User: My target is a HEPN domain-containing protein, possibly just one domain of it: MLESGREVNTMGAAGPKRSYDRQWEEIEEMLELAQERADEWHEQYEHCRDNGDREGMLKAARNFKALEGVVKTLKWVLGEQGVDHPLM

My starting nanobody is: QVQLVESGGGLVQAGGSLRLSCAASGFTSDLNFFYWYRQAPGKEREWVAAISNRGRYTRYADSVKGRFTISRDNAKNTVYLQMNSLKPEDTAVYYCNVRLYDESGNRNSYWGQGTQVTVSA

Here is the predicted structure of the unmutated complex.
């Protein structure tokens, strides 16, 4: 939503490489993507259920649960209130 | 080589409607987010609408909620802004903006040239 300039802070040459340049907007975009893909897997689960495709249901459920973890973690990073701890 | 081409702008009377299009090309990333911005003469560019990668989630500035609808057709790589109940204060150059994530996770932002929308009283 808000567009901001990217500012990068790096550790010195002796420290581990990392990116300090992730902006809150980037994290929000990732959360939105993860939710969107979780919705797609949920819909795929329902589709497979309605067609009796048990293997498809299991695959969709696994992918949904993986994305659920991503969503919880990103909500926790963004400081959203009422979010379960992502590792519980 | 990323290109965004807006179209559909023009002159319309207050209360009228316009549909803007943004044809996107020149990128291979499937992680993309589209935005509409606008800039009135003498004012800073302001955000208008956003749409998620698959189009399931949309967001709007308060000034356009209920009147504007953003949508996308991923098969055509095109984003739309349906503008209804237009007001003179909607007069601006409208810009399409895409934010792309590359394989390394770096975010890049690209802008179209803009299309003029003029709403007469």
């Amino acid at each position: 939503m808000l567009e901001s300039g990217r500012e990068v802070n790096t550790m010195g040459a002796a420290g581990p490489k990392r990116s300090y340049d992730r902006q809150w907007e980037e994290i929000e975009e990732m959360l939105e993507l993860a939710q969107e893909r979780a919705d797609e897997w949920h819909e795929q689960y329902e589709h497979c259920r309605d067609n009796g495709d048990r293997e498809g249901m299991l695959k969709a459920a696994r992918n949904f649960k993986a994305l659920e973890g991503v969503v919880k973690t990103l909500k926790w990073v963004l400081g959203e209130q009422g979010v379960d701890h992502p590792l519980m | 080589q990323v290109q965004l081409v807006e179209s559909g702008g023009g002159l319309v009377q207050a209360g009228g409607s316009l549909r803007l299009s943004c044809a996107a090309s020149g990128f291979t990333s499937d992680l993309n987010f589209f935005y509409w911005y606008r800039q009135a003469p003498g004012k800073e560019r302001e955000w208008v609408a956003a749409i998620s990668n698959r189009g399931r989630y949309t967001r709007y500035a308060d000034s356009v909620k209920g009147r504007f609808t953003i949508s996308r057709d991923n098969a055509k790589n095109t984003v739309y802004l349906q503008m209804n109940s237009l007001k003179p204060e909607d007069t601006a150059v409208y810009y399409c903006n895409v934010r792309l994530y590359d394989e390394s996770g770096n975010r890049n932002s690209y802008w179209g040239q803009g299309t003029q929308v003029t709403v007469s009283a």

How does it sit?

Reply: It lies along an acidic helix. Numbering each chain sequentially, CDR1 (including binder positions 31–35) meets target Glu29 and Leu33, CDR2 (52–59) surrounds Glu36, and CDR3 (99–107) reaches from Glu29 to loop residue Arg22. All structures and binding outcomes here are computer predictions, not measurements. Mutations are in the binder, and the partners they touch belong to the target.

User: The first round is Phe33Asn + Tyr57Asn + Gly105Glu. Phe33 rests on Glu29, Tyr57 lies against Gln35 and Glu36 and hydrogen-bonds to Asp39, and Gly105's backbone bonds to Arg22. Does this cost us binding?

Reply: Yes, predicted binding drops, and no reliable placement emerges. Removing two rings while adding acid near an acidic surface may be responsible.

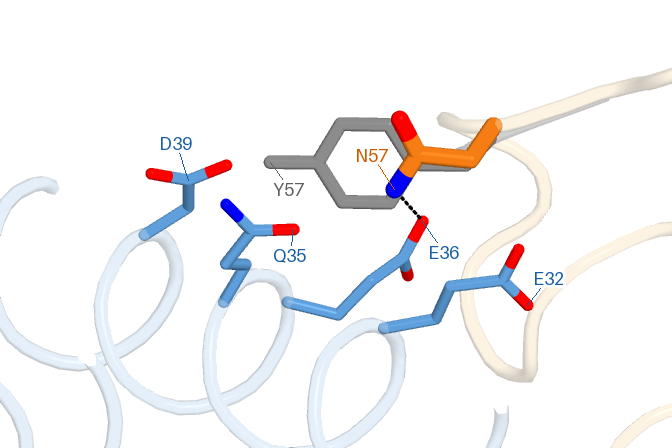
Tyr57Asn beside target Gln35, Glu36 and Asp39, with the old side chain gray, the new orange and target residues blue. The close-ups each come from a single predicted structure, whose polar contacts are dashed; a bond that most other predictions lack is treated as absent in the text.

User: Ser52 and Arg54 both hydrogen-bond to Glu36, and Arg54 pairs with Glu40. Does Ser52Thr + Arg54Asp + Tyr57His hurt?

Reply: Yes, badly in the model, which cannot settle on a position. Asp54 plausibly repels those glutamates, though it isn't tested alone.

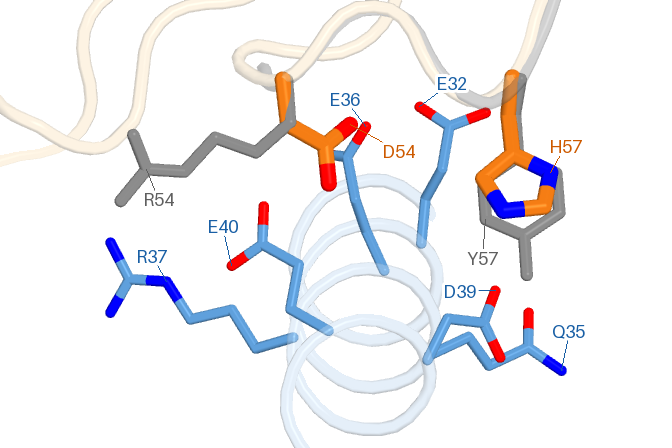
Tyr57His and Arg54Asp overlaid on the earlier pose, near target Glu36, Asp39 and Glu40.

User: Asn53 touches Leu33, and its backbone, like Gly55's, bonds to Glu36. What affinity change is expected for Asn53Phe + Gly55Gln + Tyr57Phe?

Reply: None to speak of. The binder shifts: Phe53 only grazes Glu36, Gln55 keeps the backbone bond, and Phe57 packs without bonding to Asp39. Binder Asp30 gains a salt bridge to Arg37 while Arg56 loses one to Glu43, so the changes may cancel.

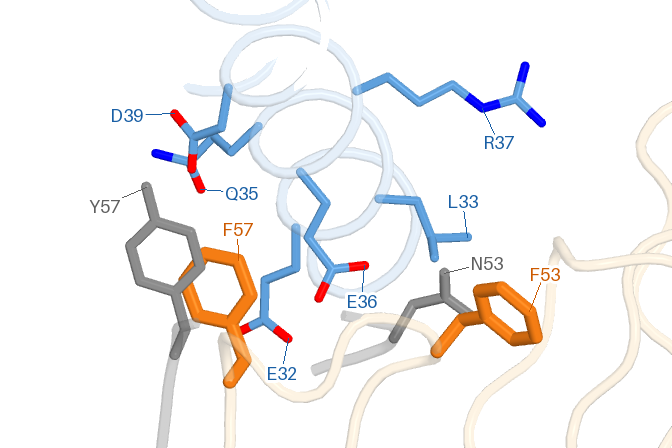
Tyr57Phe and Asn53Phe near target Leu33, Glu36 and Asp39.

User: Tyr101 leans on Glu29 and hydrogen-bonds to it. Is Tyr101Lys predicted to strengthen or weaken binding?

Reply: To weaken it greatly, leaving the pose uncertain. Positive charge apparently cannot replace the ring's packing, even beside a glutamate.

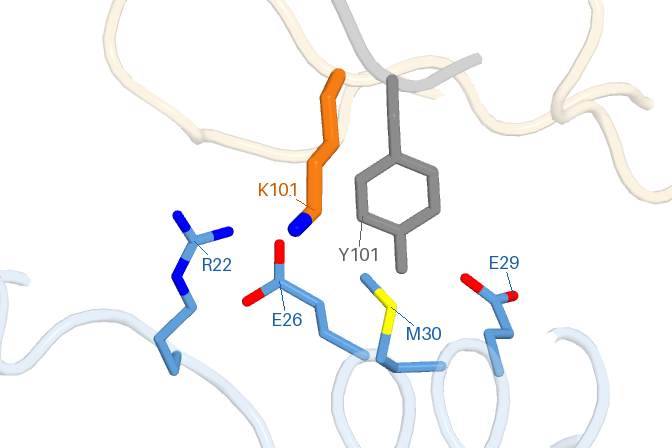
Tyr101Lys overlaid on the earlier pose, near target Glu26, Glu29 and Met30.

User: Leu31 sits against target Leu33. Where does Leu31Trp stand relative to the working design?

Reply: Level in predicted binding, so we still have the starting sequence. Trp31 spans Leu33 and Arg37, but the added contact brings no evident benefit here.

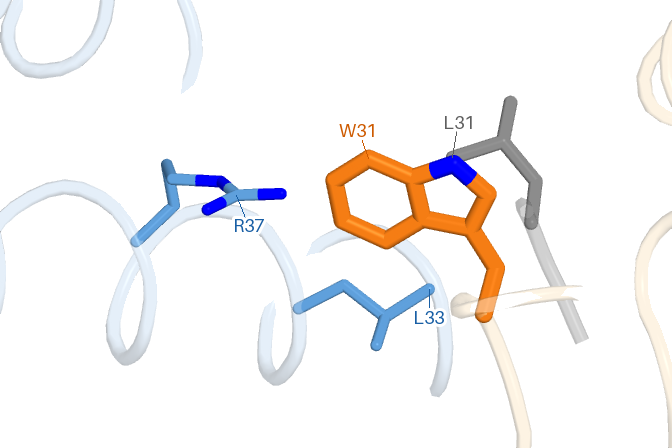
Leu31Trp beside target Leu33 and Arg37.

User: Binder Phe33 rests on Glu29. Does Phe33Ile cost us anything?

Reply: No, it gains predicted binding and becomes the working design. Ile33 touches both Glu29 and target Leu33, and binder Tyr101 now reaches Met30 and Leu33. The smaller, branched side chain probably fits this hydrophobic patch more closely.

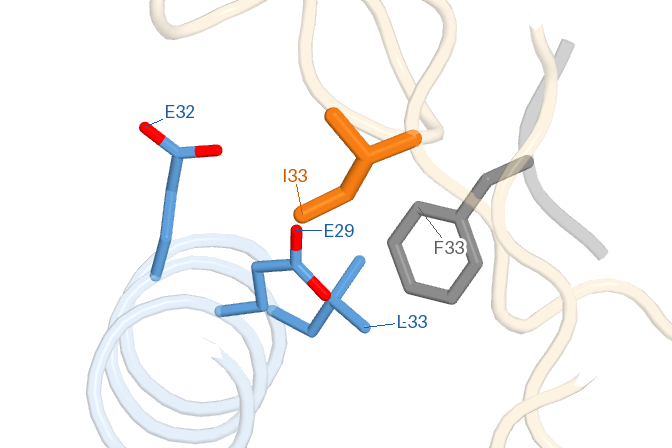
Phe33Ile among target Glu29, Glu32 and Leu33.

User: Leu31 now just brushes Leu33 and Arg37, and Gly55's backbone bonds to Glu36. Does Leu31Trp + Gly55Ala hurt?

Reply: No, it is predicted to help, and both carry forward. Trp31 covers Leu33 and Arg37, while Ala55 keeps the bond. Since Trp31 was neutral earlier, the gain could reflect Ala55 or a better fit alongside Ile33.

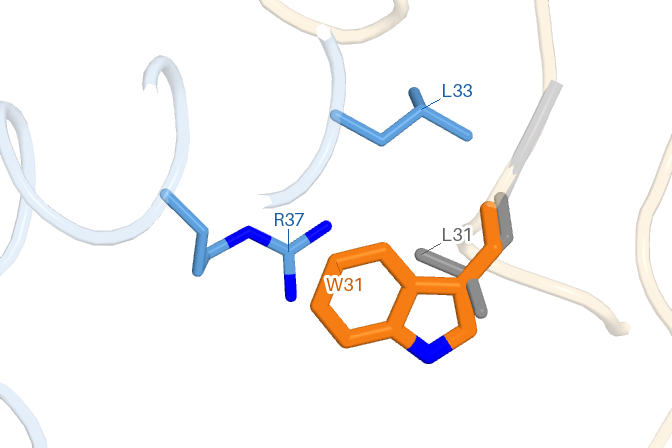
Leu31Trp against target Leu33 and Arg37.

User: Tyr101 hydrogen-bonds to Glu29 and Glu26's backbone, and contacts Met30 and Leu33. What affinity change is expected for Tyr101Phe?

Reply: Essentially none, so Tyr101 stays. Phe101 loses the hydrogen bonds but lies against all four residues, suggesting the ring matters more than the hydroxyl.

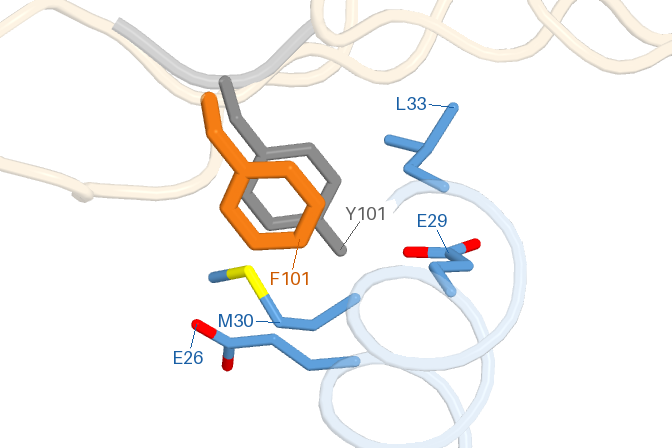
Tyr101Phe among target Glu26, Glu29, Met30 and Leu33.

User: Binder Asn32 grazes Leu33, Asn106 grazes Arg22, and Arg107 pairs with Glu25, Glu26 and Glu29. Does Asn32Val + Asn106Lys + Arg107Thr strengthen or weaken binding?

Reply: It weakens predicted binding sharply. Val32 adds little, Lys106 finds no stable partner, and Thr107 only hydrogen-bonds to Glu26. Lost salt bridges, including binder Arg99's to Glu25, may contribute.

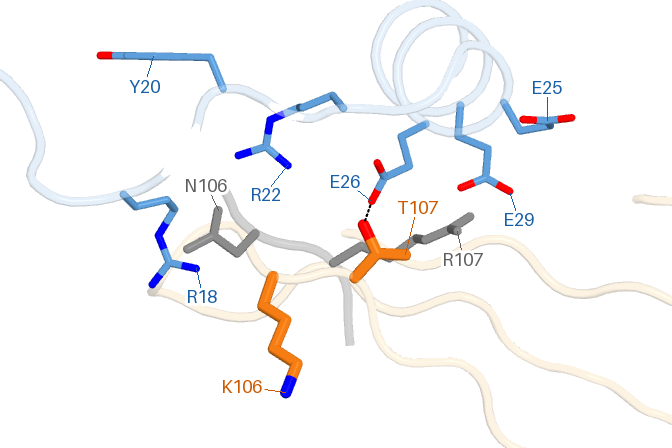
Arg107Thr and Asn106Lys near target Arg22, Glu25, Glu26 and Glu29.

User: Tyr57 covers Glu32, Gln35 and Glu36 and bonds to Asp39, while Arg107 holds its glutamates. Where does Tyr57Trp + Arg107Ser stand?

Reply: Far behind the working design, by prediction. Trp57 touches only Glu32, and Ser107 only bonds to Glu26. Either loss could matter.

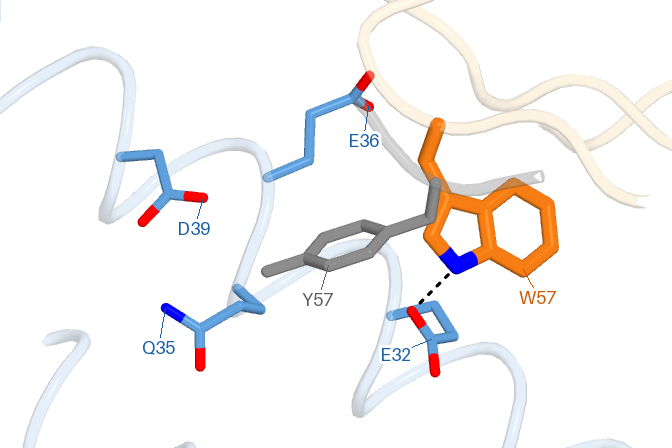
Tyr57Trp near target Glu32, Gln35, Glu36 and Asp39.

User: At that same tyrosine, does Tyr57Arg cost us binding?

Reply: Yes, modelled binding falls. Arg57 forms a salt bridge with Asp39 but leaves Glu36, so the ring's flat packing seems worth more than the charge.

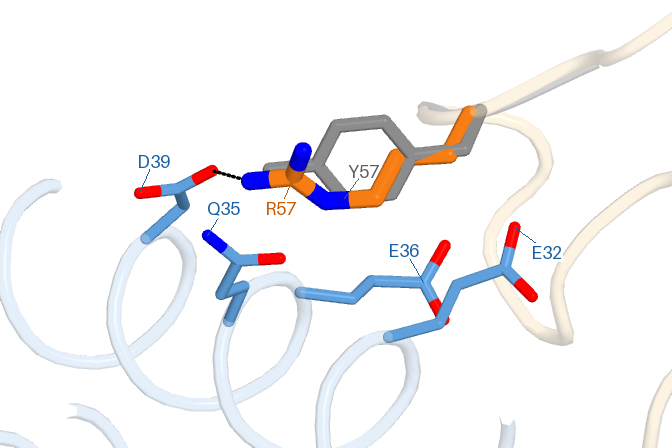
Tyr57Arg near target Glu32, Gln35, Glu36 and Asp39.

User: Ser52 bonds to Glu36, Gly105 to Arg22, and Arg107 to its glutamates. Does Ser52Tyr + Gly105Phe + Arg107Leu hurt?

Reply: Yes, it is predicted to hurt. Tyr52 reaches Glu32 and Leu33, Phe105 adds Met30, and Leu107 rests on Glu26. That packing apparently cannot offset the polar contacts lost at 52 and 107.

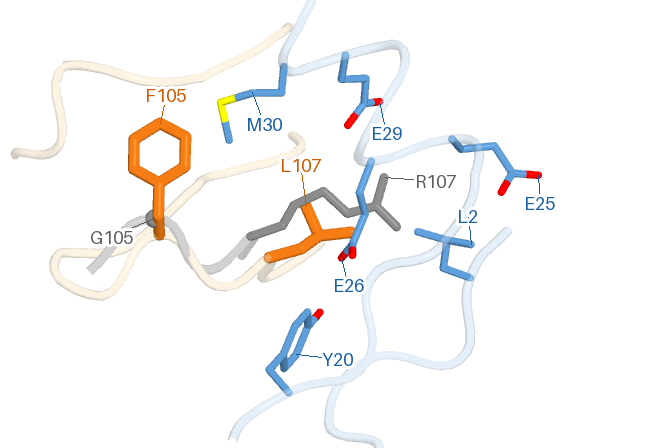
Arg107Leu and Gly105Phe near target Glu25, Glu26, Glu29 and Met30.

User: Asn53's backbone bonds to Glu36, Tyr101 to Glu26 and Glu29, and Arg107 keeps its salt bridges. What affinity change is expected for Asn53Gly + Tyr101Phe + Arg107Gly?

Reply: An increase, and all three join the working design. Gly53 still bonds to Glu36, Gly107's backbone bonds to Glu26, Phe101 packs as it did before, and binder Asp30 pairs with Arg37. Phe101 alone was neutral, so glycine may let the loops settle. Arg107's salt bridges are evidently dispensable in this combination.

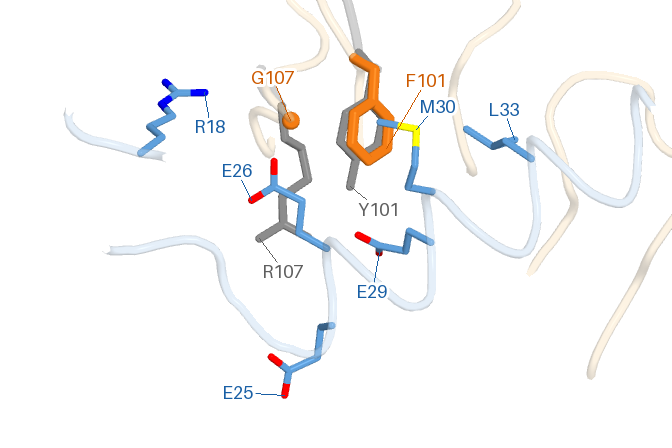
Tyr101Phe and Arg107Gly near target Glu26, Glu29, Met30 and Leu33.

User: Arg54 pairs with Glu40, Ala55's backbone bonds to Glu36, and Tyr57 to Asp39. Does Arg54Phe + Ala55Gly + Tyr57Met strengthen or weaken binding?

Reply: It is predicted to weaken it greatly. Packing and backbone bonds survive, but those links to Glu40 and Asp39 vanish, as does binder Asp30's salt bridge. Greasy side chains probably suit this acidic stretch poorly.

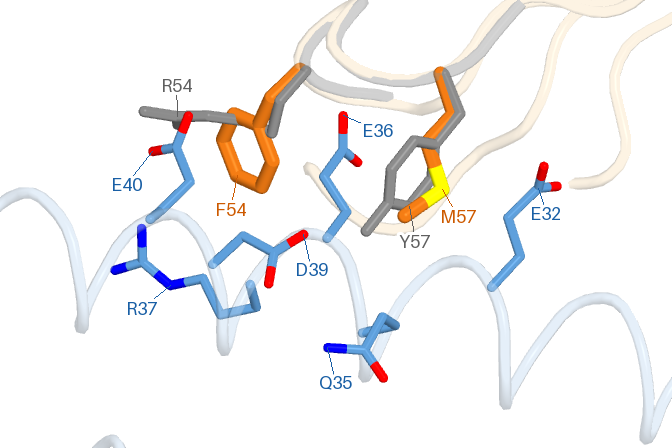
Arg54Phe and Tyr57Met near target Glu36, Asp39 and Glu40.

User: Gly53 bonds to Glu36, and Phe101 covers Glu26, Glu29, Met30 and Leu33. Where does Gly53Arg + Phe101His stand?

Reply: Far behind in predicted binding. Arg53 pairs with Glu40 but approaches the like-charged Arg37. His101 bonds to Glu29 but leaves Glu26 and Met30, and binder Ile33 and Tyr35 lose Glu29. Both repulsion and poorer packing could contribute.

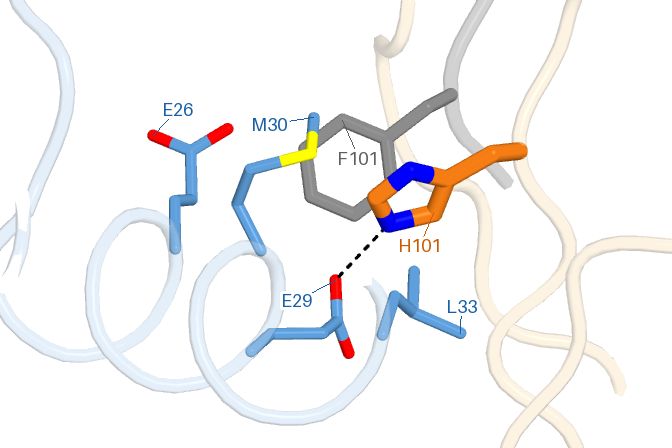
Phe101His among target Glu26, Glu29, Met30 and Leu33.

User: Tyr57 spans Glu32 to Asp39, while Asn108 has no lasting partner. Does Tyr57Leu + Asn108Asp cost us anything?

Reply: Yes, predicted binding declines. Leu57 retains only Glu32, and Asp108 stays unengaged. Lost ring contacts are a likely cause, though the added negative charge may matter.

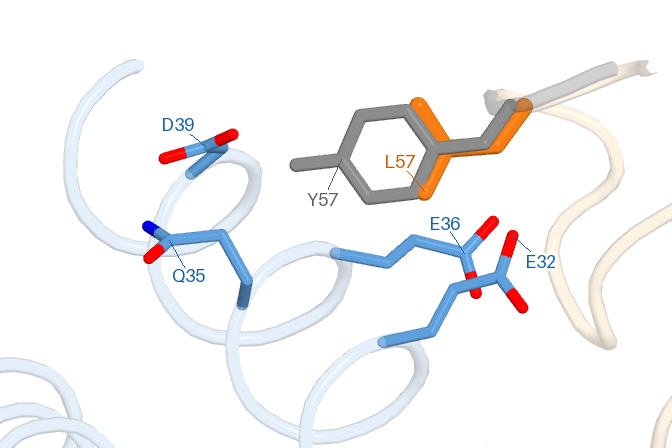
Tyr57Leu near target Glu32, Gln35, Glu36 and Asp39.

User: Arg99 pairs with Glu29, and Asn106 now hydrogen-bonds to Arg22. Does Arg99Phe + Asn106Asp hurt?

Reply: Yes, severely in the model, with no dependable pose. Removing a positive charge and adding a negative one probably disfavors this acidic face.

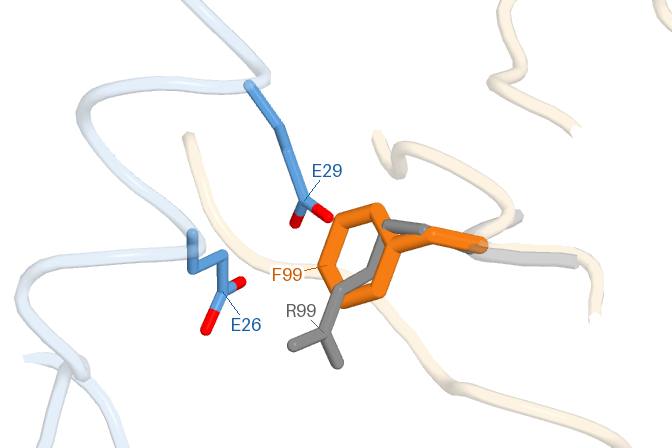
Arg99Phe overlaid on the earlier pose, beside target Glu26 and Glu29.

User: Binder Tyr35 hydrogen-bonds to Glu29, and Arg54 pairs with Glu40. What affinity change is expected for Tyr35Arg + Arg54Trp?

Reply: A large decrease. The binder relocates, with Arg35 pairing with Glu36 and Trp54 meeting Glu43, Gln44 and His47. The original residues may help fix its position along the helix.

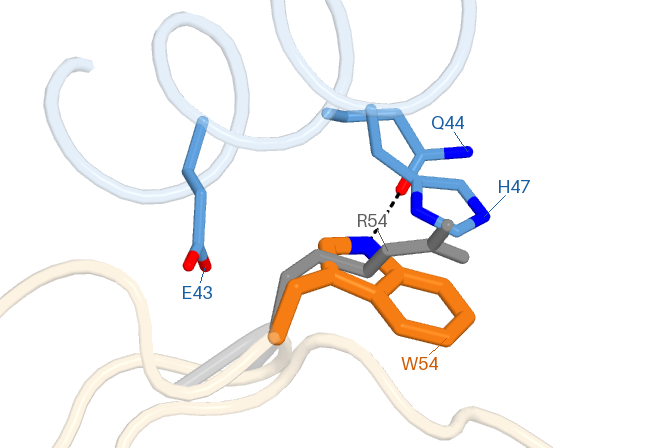
Arg54Trp near target Glu43, Gln44 and His47, with the old binder overlaid on the new pose.

User: Which design comes out best, and what does this target want?

Reply: The best carries Leu31Trp + Phe33Ile + Asn53Gly + Gly55Ala + Tyr101Phe + Arg107Gly, with a confidently modelled interface and far better predicted binding than the start.

Its sequence is: QVQLVESGGGLVQAGGSLRLSCAASGFTSDWNIFYWYRQAPGKEREWVAAISGRARYTRYADSVKGRFTISRDNAKNTVYLQMNSLKPEDTAVYYCNVRLFDESGNGNSYWGQGTQVTVSA

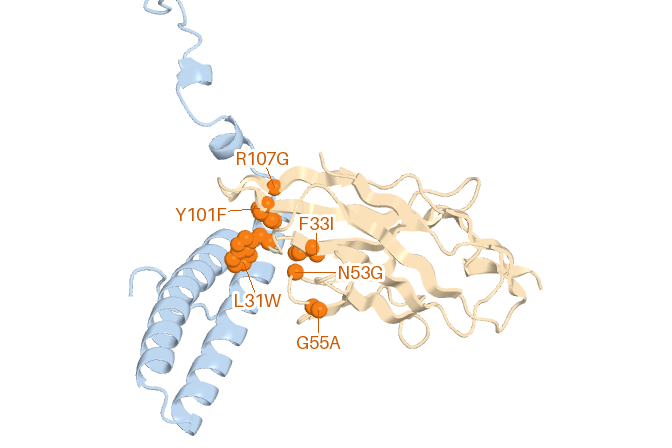
The final complex, target pale blue and binder pale orange, with side chains that differ from the start as orange spheres.

The predictions favor hydrophobic packing around target Met30 and Leu33, from binder Trp31, Ile33 and a Phe or Tyr ring at 101. They favor Ser52 and the backbone of 53–56 hydrogen-bonding to target Glu36, with an aromatic at 57, preferably tyrosine, alongside. Small residues suit 53, 55 and 107, though their benefit appears only in combinations.

Binder Arg54, Arg56, Arg59 and Arg99 pair with target Glu40, Glu43, Glu32 and Glu29 respectively, although Arg56 and Arg59 go untested. Binder Tyr35 also holds Glu29, and Asp30 pairs with Arg37.

The predictions argue against trading the rings at 57 or 101 for positive charge. Going by combined mutations, they also discourage replacing Arg54 or Arg99 and adding acidic side chains near the target's glutamates.